Mutating a nanobody against a ParE-like toxin

The target was a bacterial ParE-like toxin domain-containing protein, possibly just one domain of it. The site combined a helical surface, bearing both charged and hydrophobic side chains, with a strand near the N-terminus.

Target sequence: MKIARTRSFKKEYEKLEVMMRDAVDKKLILLLKNSRHPSLRFKKVKGHAGIWEISITMHYRLLLLIEDNCYTMLRIGTHDILNKI

Starting nanobody: QVQLQESGGGLVQTGGSLRLSCKASGRTFSIVYMAWSRQAPGKQREFVASISWRTSNTYYSGSVKGRFTVSRDNAKETVYLQMNDLKPEDSAVYYCAAIELTYEGDIYRLYEYWGRGTQVTVSS

This is the structural model for those sequences.
């Protein structure tokens, strides 16, 4: 299983405050250790096959594409990133 | 590569205190957090405490919360575990770990580094 990132995800991540980057990194570590861990609590993104959302905090979301052998980190930001895909 | 060196273990009476140290060296800029774990004979290794490398936020297992404090010295790349009110059930080999999250191209890589451990023995 591979976990990859897009250029958009990298740019959005680099703009985050350090506390938010730390929170994102903890979710990435959990995903890398056990991609099926129940605490990840994936939510399907309606209208976008293969795209899922996980919550980082109450207000921040991570969007990813799930394929057979690769999870791709697409976007990170506030809940309104769903309006921009 | 990251190398970890623990120190500060020993023999102490119930109710006593010890302070463990873990010095990290090498390429440490990709470390996300450092952690303490412990293993008693015949038992599984268990999480004790961790500290975020960048923010210094701390996390504790329920069995040590309120008695142990993890802290960090940024200038020395050293993490400490202050253990107070020690009990015989705290006797174990204590291991320091560092968790690195990095990437190769655009693929994430997770690395775990472990020290050799330091023995803590709490007598009745």
């Amino acid at each position: 299983m591979k976990i990859a990132r897009t250029r958009s995800f990298k740019k959005e991540y680099e703009k985050l405050e350090v506390m938010m980057r730390d929170a994102v990194d903890k979710k990435l570590i959990l995903l890398l250790k056990n991609s099926r861990h129940p605490s990840l609590r994936f939510k399907k993104v309606k209208g976008h096959a293969g795209i899922w959302e996980i919550s980082i905090t109450m207000h921040y979301r991570l969007l990813l594409l799930i394929e057979d052998n690769c999870y791709t980190m697409l976007r990170i930001g506030t809940h309104d990133i769903l309006n921009k895909i | 590569q990251v190398q970890l060196q623990e120190s500060g273990g020993g023999l102490v009476q119930t109710g006593g205190s010890l302070r463990l140290s873990c010095k990290a060296s090498g390429r440490t800029f990709s470390i996300v957090y450092m952690a303490w774990s412990r293993q008693a004979p015949g038992k599984q290794r268990e999480f004790v405490a961790s500290i975020s490398w960048r923010t210094s936020n701390t996390y504790y297992s329920g069995s040590v919360k309120g008695r142990f404090t993890v802290s960090r010295d940024n200038a020395k790349e050293t993490v400490y575990l202050q253990m107070n009110d020690l009990k015989p059930e705290d006797s174990a080999v204590y291991y320091c770990a560092a968790i690195e999250l990095t990437y190769e191209g655009d693929i994430y890589r997770l690395y775990e580094y472990w020290g050799r451990g330091t023995q803590v023995t709490v007598s009745s």

All structures and binding effects here were computed, not measured in a lab. Numbering runs sequentially along each chain, and mutated positions always belong to the nanobody.

1. Y33I/Y103D/Y108D replaced three tyrosines: Tyr33 touched target Ile29, Tyr103 touched target Arg5, and Tyr108 spanned the target's strand and its helical Leu28 and Leu32. Here was the call: predicted binding was sharply down. No reliable pose emerged, plausibly in part because aspartate at 108 put a charge against hydrophobic residues.

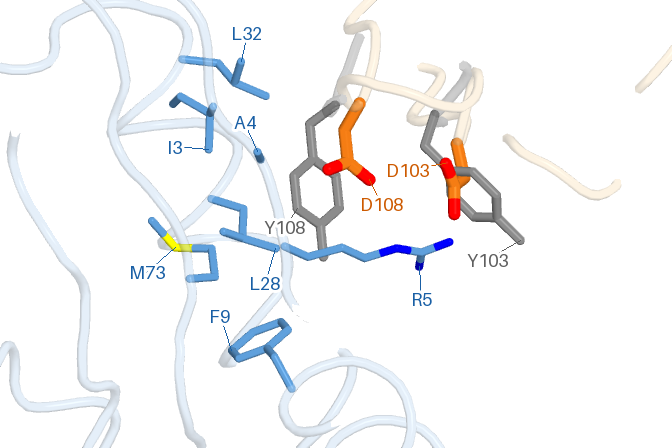
Y108D/Y103D overlaid on the earlier pose near target Ile3, Arg5 and Leu28, with old side chains gray, new ones orange and target residues blue. These views use one predicted model apiece and draw its polar contacts as dashes; the text counts only contacts that most of the models share.

2. Let's talk about S52K/Y103P/I107Y. Ser52 had hydrogen-bonded to target Asp22, while Tyr103 and Ile107 lay along the target's strand. The set badly hurt predicted binding and left the pose uncertain. Lysine may have been too long, or proline may have distorted CDR3.

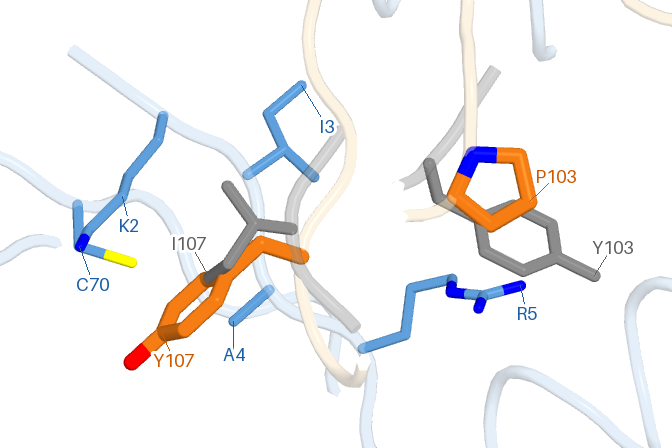
I107Y/Y103P beside target Lys2, Ala4 and Arg5.

3. Y103R/Y108L/L110Y changed two strand-contacting tyrosines and Leu110, which rested on target Ile29, Leu32 and Lys33. What it did, basically, was slash modelled binding. There was no dependable pose to inspect, but repulsion from target Arg5 or crowding at 110 could have contributed.

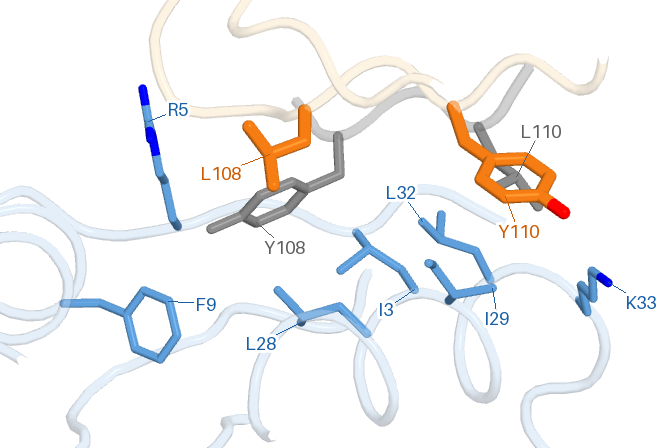
Y108L/L110Y overlaid on the earlier pose near target Ile3, Ile29 and Leu32.

4. Y33F/Y103W swapped the rings touching target Ile29 and Arg5. Predicted binding was up, making this the best design so far. Phe33 reached target Asp22, Asp25 and Lys26 as well as Ile29, and Trp103 covered target Ile3, Ala4, Arg5 and Phe9. Broader aromatic packing probably helped, though neither mutation was tested alone.

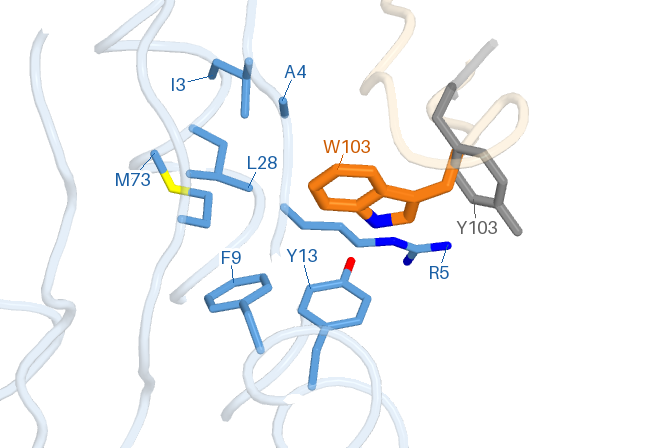
Y103W beside target Ile3, Ala4, Arg5 and Phe9.

5. Take V32R/M34R, at two CDR1 positions without steady target contacts. It hurt predicted binding. Arg32 formed a salt bridge with target Asp25, but binder Phe33 lost target Asp22. Arg34 found no partner, and since this position usually faces a nanobody's core, its charge may have disturbed the loop.

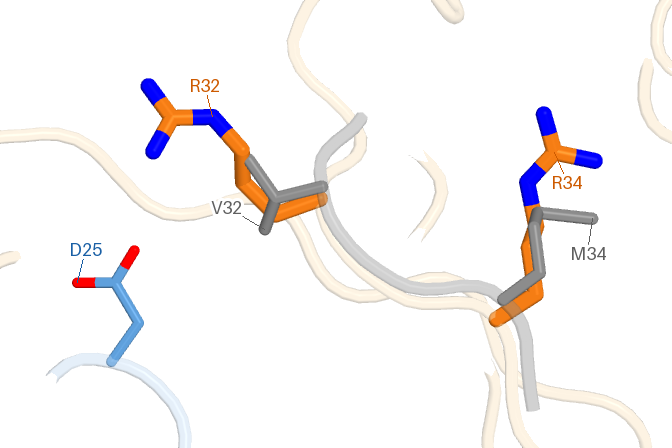
V32R/M34R with target Asp25.

6. In T58A/D106G/Y108L, Thr58 had no steady contact, Asp106 held target Arg5 by a salt bridge and a backbone hydrogen bond, and Tyr108 touched target Ile3, Asp25 and Leu28. The net effect was to boost predicted binding, and all three were carried forward. Leu108 kept the backbone bond to target Ile3 and packed against target Ile3, Leu28 and Leu32. That hydrophobic fit may have outweighed the contacts lost at 106.

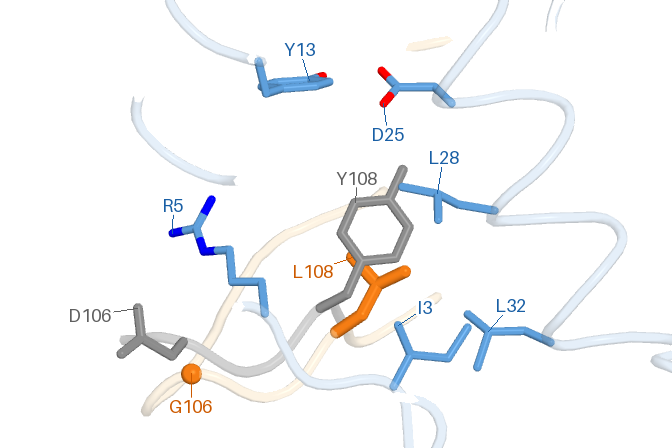
Y108L/D106G among target Ile3, Arg5, Leu28 and Leu32.

7. V32I/S52N/L108S altered Val32, which grazed the target's helix, Ser52, bonded to target Asp22, and Leu108 in its hydrophobic patch. The call was a steep fall in predicted binding. The candidate could not be placed confidently, and serine was probably too small and polar to replace leucine.

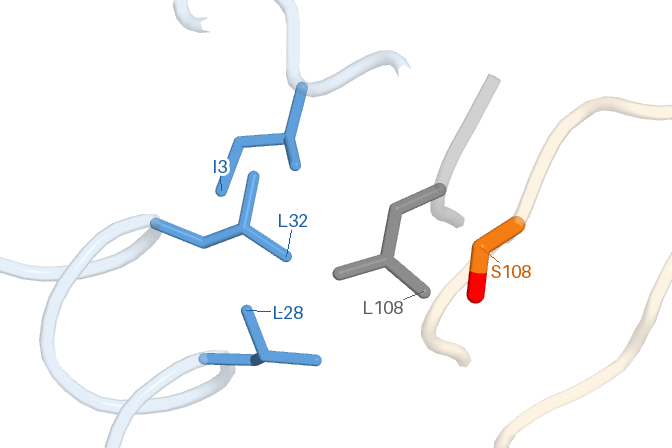
L108S overlaid on the earlier pose near target Ile3, Leu28 and Leu32.

8. Consider S52T/G106S, where Ser52 bonded to target Asp22 and Gly106 only brushed the target's strand. It greatly hurt computed binding. Ser106 gained a backbone bond to target Arg5, but Thr52 lost the Asp22 bond despite keeping a hydroxyl. Its extra methyl may have spoiled the geometry.

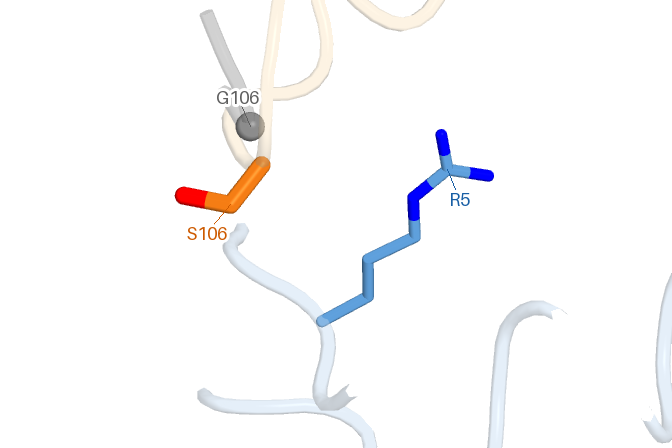
G106S beside target Arg5.

9. T55S/N57G trimmed two CDR2 residues that touched target Met19, with Thr55 also contacting target Val18 and Asp22. What this did was raise predicted binding, giving a new best design so far. Ser55 kept the Val18 contact and the Asp22 hydrogen bond, both Met19 contacts disappeared, and binder Phe33 regained target Asp25. The contacts did not clearly explain the gain.

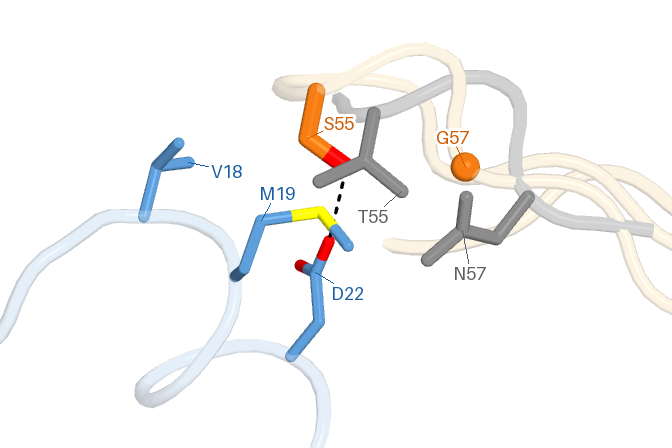
T55S/N57G beside target Val18, Met19 and Asp22.

10. S52R/L108D/L110V replaced the serine bonded to target Asp22 and two leucines lying against the target's helix. Predicted binding was far down, with no trustworthy pose. Burying aspartate at 108 was a likely cost, as was fitting arginine into a serine's space.

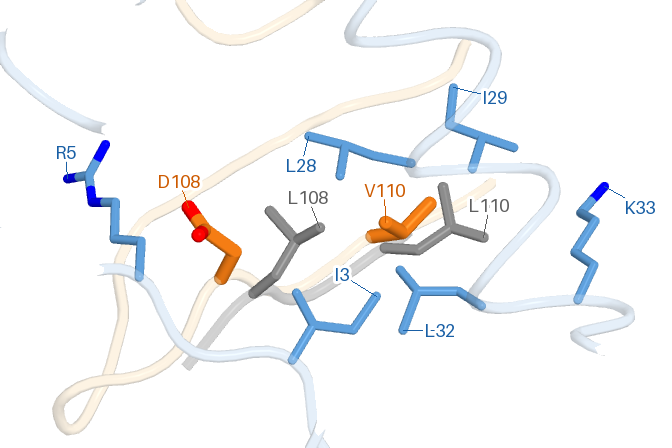
L108D/L110V overlaid on the earlier pose near target Ile3, Leu28 and Ile29.

11. Let's look at W103Q/L110E. Trp103 had covered the target's strand, and Leu110 had touched target Ile29 and Lys33. The pair severely hurt modelled binding, and no convincing pose remained. Two polar replacements presumably gave up too much hydrophobic packing.

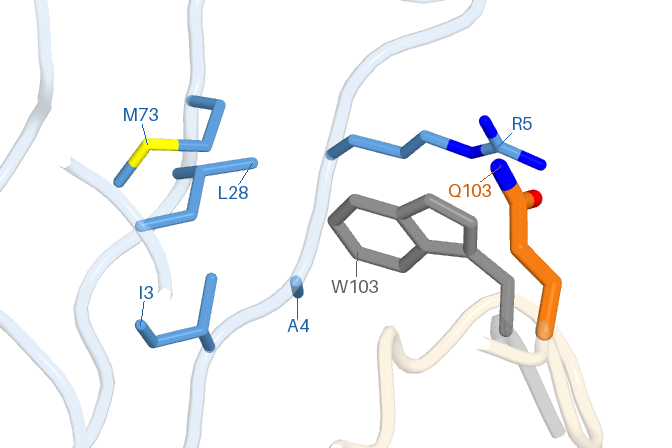
W103Q overlaid on the earlier pose near target Ile3, Ala4 and Arg5.

12. R54N/L110A shortened that same leucine and Arg54, which formed salt bridges with target Asp22 and Asp25 and a hydrogen bond with target Tyr13. Basically, it reduced predicted binding. Asn54 only grazed target Val18, and Ala110 only grazed target Leu32, suggesting that both lacked the reach of the originals.

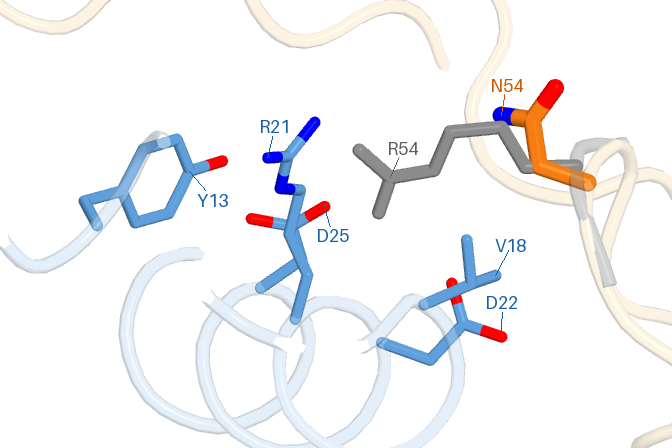
R54N among target Tyr13, Val18, Asp22 and Asp25.

13. V32K/G106Y/L108V changed two residues making only light contact, plus Leu108 on target Ile3, Leu28 and Leu32. The computed call was much weaker binding. Tyr106 engaged target Arg5, and Lys32 paired with target Asp25, but binder Arg54 lost both salt bridges and Val108 reached neither target leucine. Competition for Asp25 and an underfilled patch were both plausible causes.

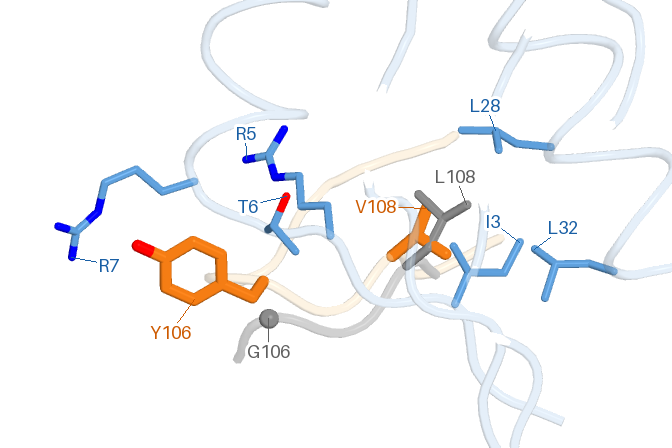
L108V/G106Y near target Ile3, Arg5, Leu28 and Leu32.

14. Now for R54Y/I107G/L108Y. Arg54 had paired with the target's aspartates, Ile107 touched target Lys2, and Leu108 filled the hydrophobic patch. Predicted binding suffered heavily, and the pose was unresolved. Earlier designs had accommodated Tyr108, so suspicion fell more on the other two mutations.

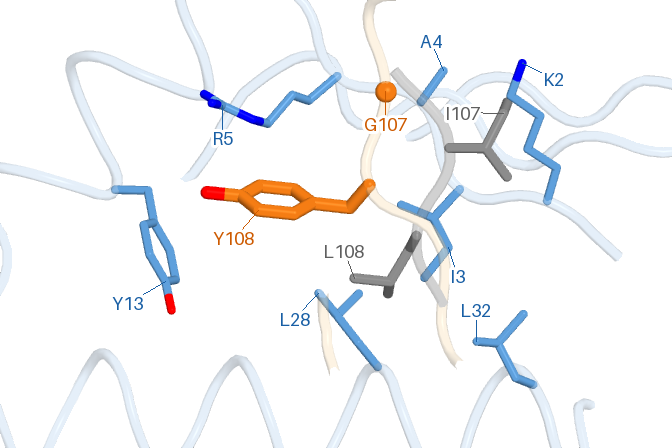
L108Y/I107G near target Lys2, Ile3, Leu28 and Leu32.

15. F33V/S50W/R54N replaced the ring on the target's helix, a serine skimming target Lys26, and the salt-bridging arginine. Its effect was to lower predicted binding. Trp50 packed against target Lys26, but Val33 and Asn54 kept little contact, and binder Ser52 switched from target Asp22 to Lys26. The new packing apparently could not cover those losses.

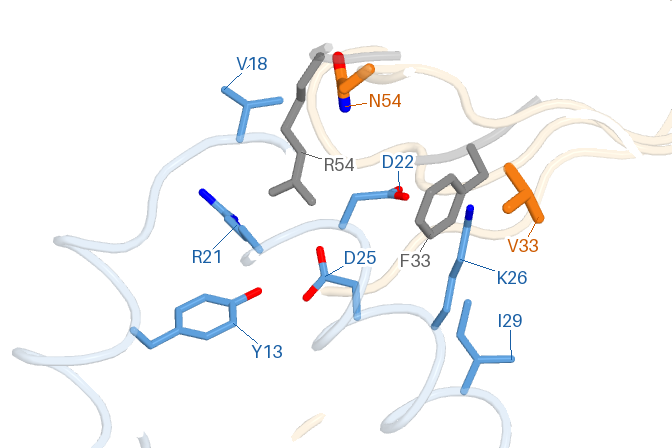
R54N/F33V near target Asp22, Asp25, Lys26 and Ile29.

16. F33Y/L110I made conservative changes to two residues that shared target Ile29. Here was the prediction: binding was sharply down. Tyr33 merely brushed Ile29, losing the phenylalanine's wider contacts, while Ile110 traded target Lys33 for Leu32. The added hydroxyl may have displaced the ring, consistent with Tyr33's limited contact in the starting design.

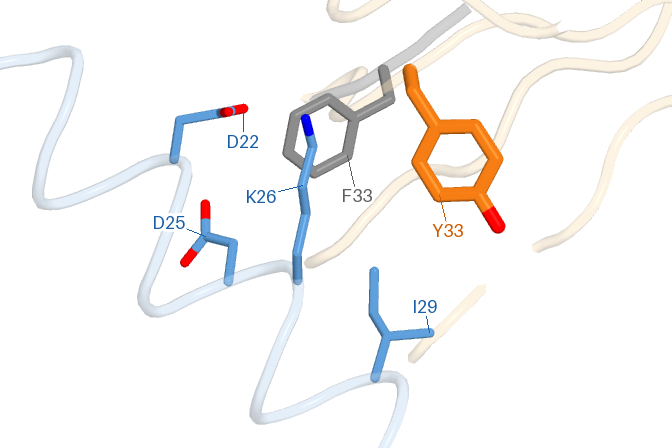
F33Y beside target Asp22, Asp25, Lys26 and Ile29.

17. Let's talk about W103D/G106Y, where Trp103 lay across target Ile3, Ala4 and Arg5, and Gly106 skimmed them. It hurt predicted binding. Asp103 formed salt bridges with target Arg5 and Lys10, and Tyr106 made a backbone bond to Arg5. These polar contacts seemed to be worth less than the tryptophan's packing.

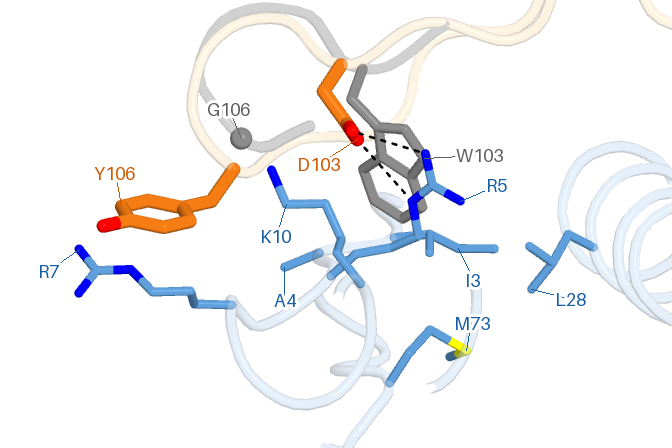
W103D/G106Y near target Ile3, Arg5 and Lys10.

The best design overall was candidate 9, carrying Y33F/T55S/N57G/T58A/Y103W/D106G/Y108L. It was predicted to bind far better than the start, with a confidently modelled interface.

Final sequence: QVQLQESGGGLVQTGGSLRLSCKASGRTFSIVFMAWSRQAPGKQREFVASISWRSSGAYYSGSVKGRFTVSRDNAKETVYLQMNDLKPEDSAVYYCAAIELTWEGGILRLYEYWGRGTQVTVSS

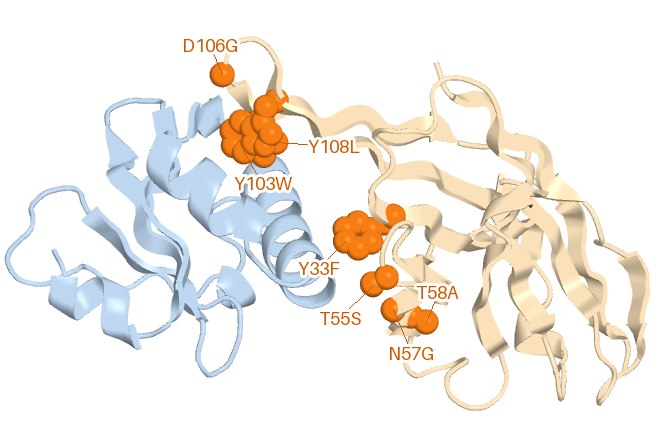
The whole final complex, with the target pale blue, the nanobody pale orange and side chains that differ from the start as orange spheres.

So what did this target want? The predictions favored hydrophobic side chains of particular shapes on the binder: Phe33 across the helix, Trp103 along the strand, Leu108 between the two, and Leu101 and Leu110 against target Ile29. At the target's acidic patch, they favored small hydroxyl residues at binder positions 52 and 55 for Asp22, and arginine at 54 to reach both Asp22 and Asp25. Binder Glu112 paired with target Lys33, though it was never varied.

The predictions went against every candidate that replaced Ser52, Arg54 or Leu110, made 108 small or charged, removed the aromatic ring at 33 or 103, or put a positive charge at 32. Those mutations always came with others, so individual blame remained an inference. Still, candidates that added a salt bridge while giving up established packing consistently fared worse in the predictions.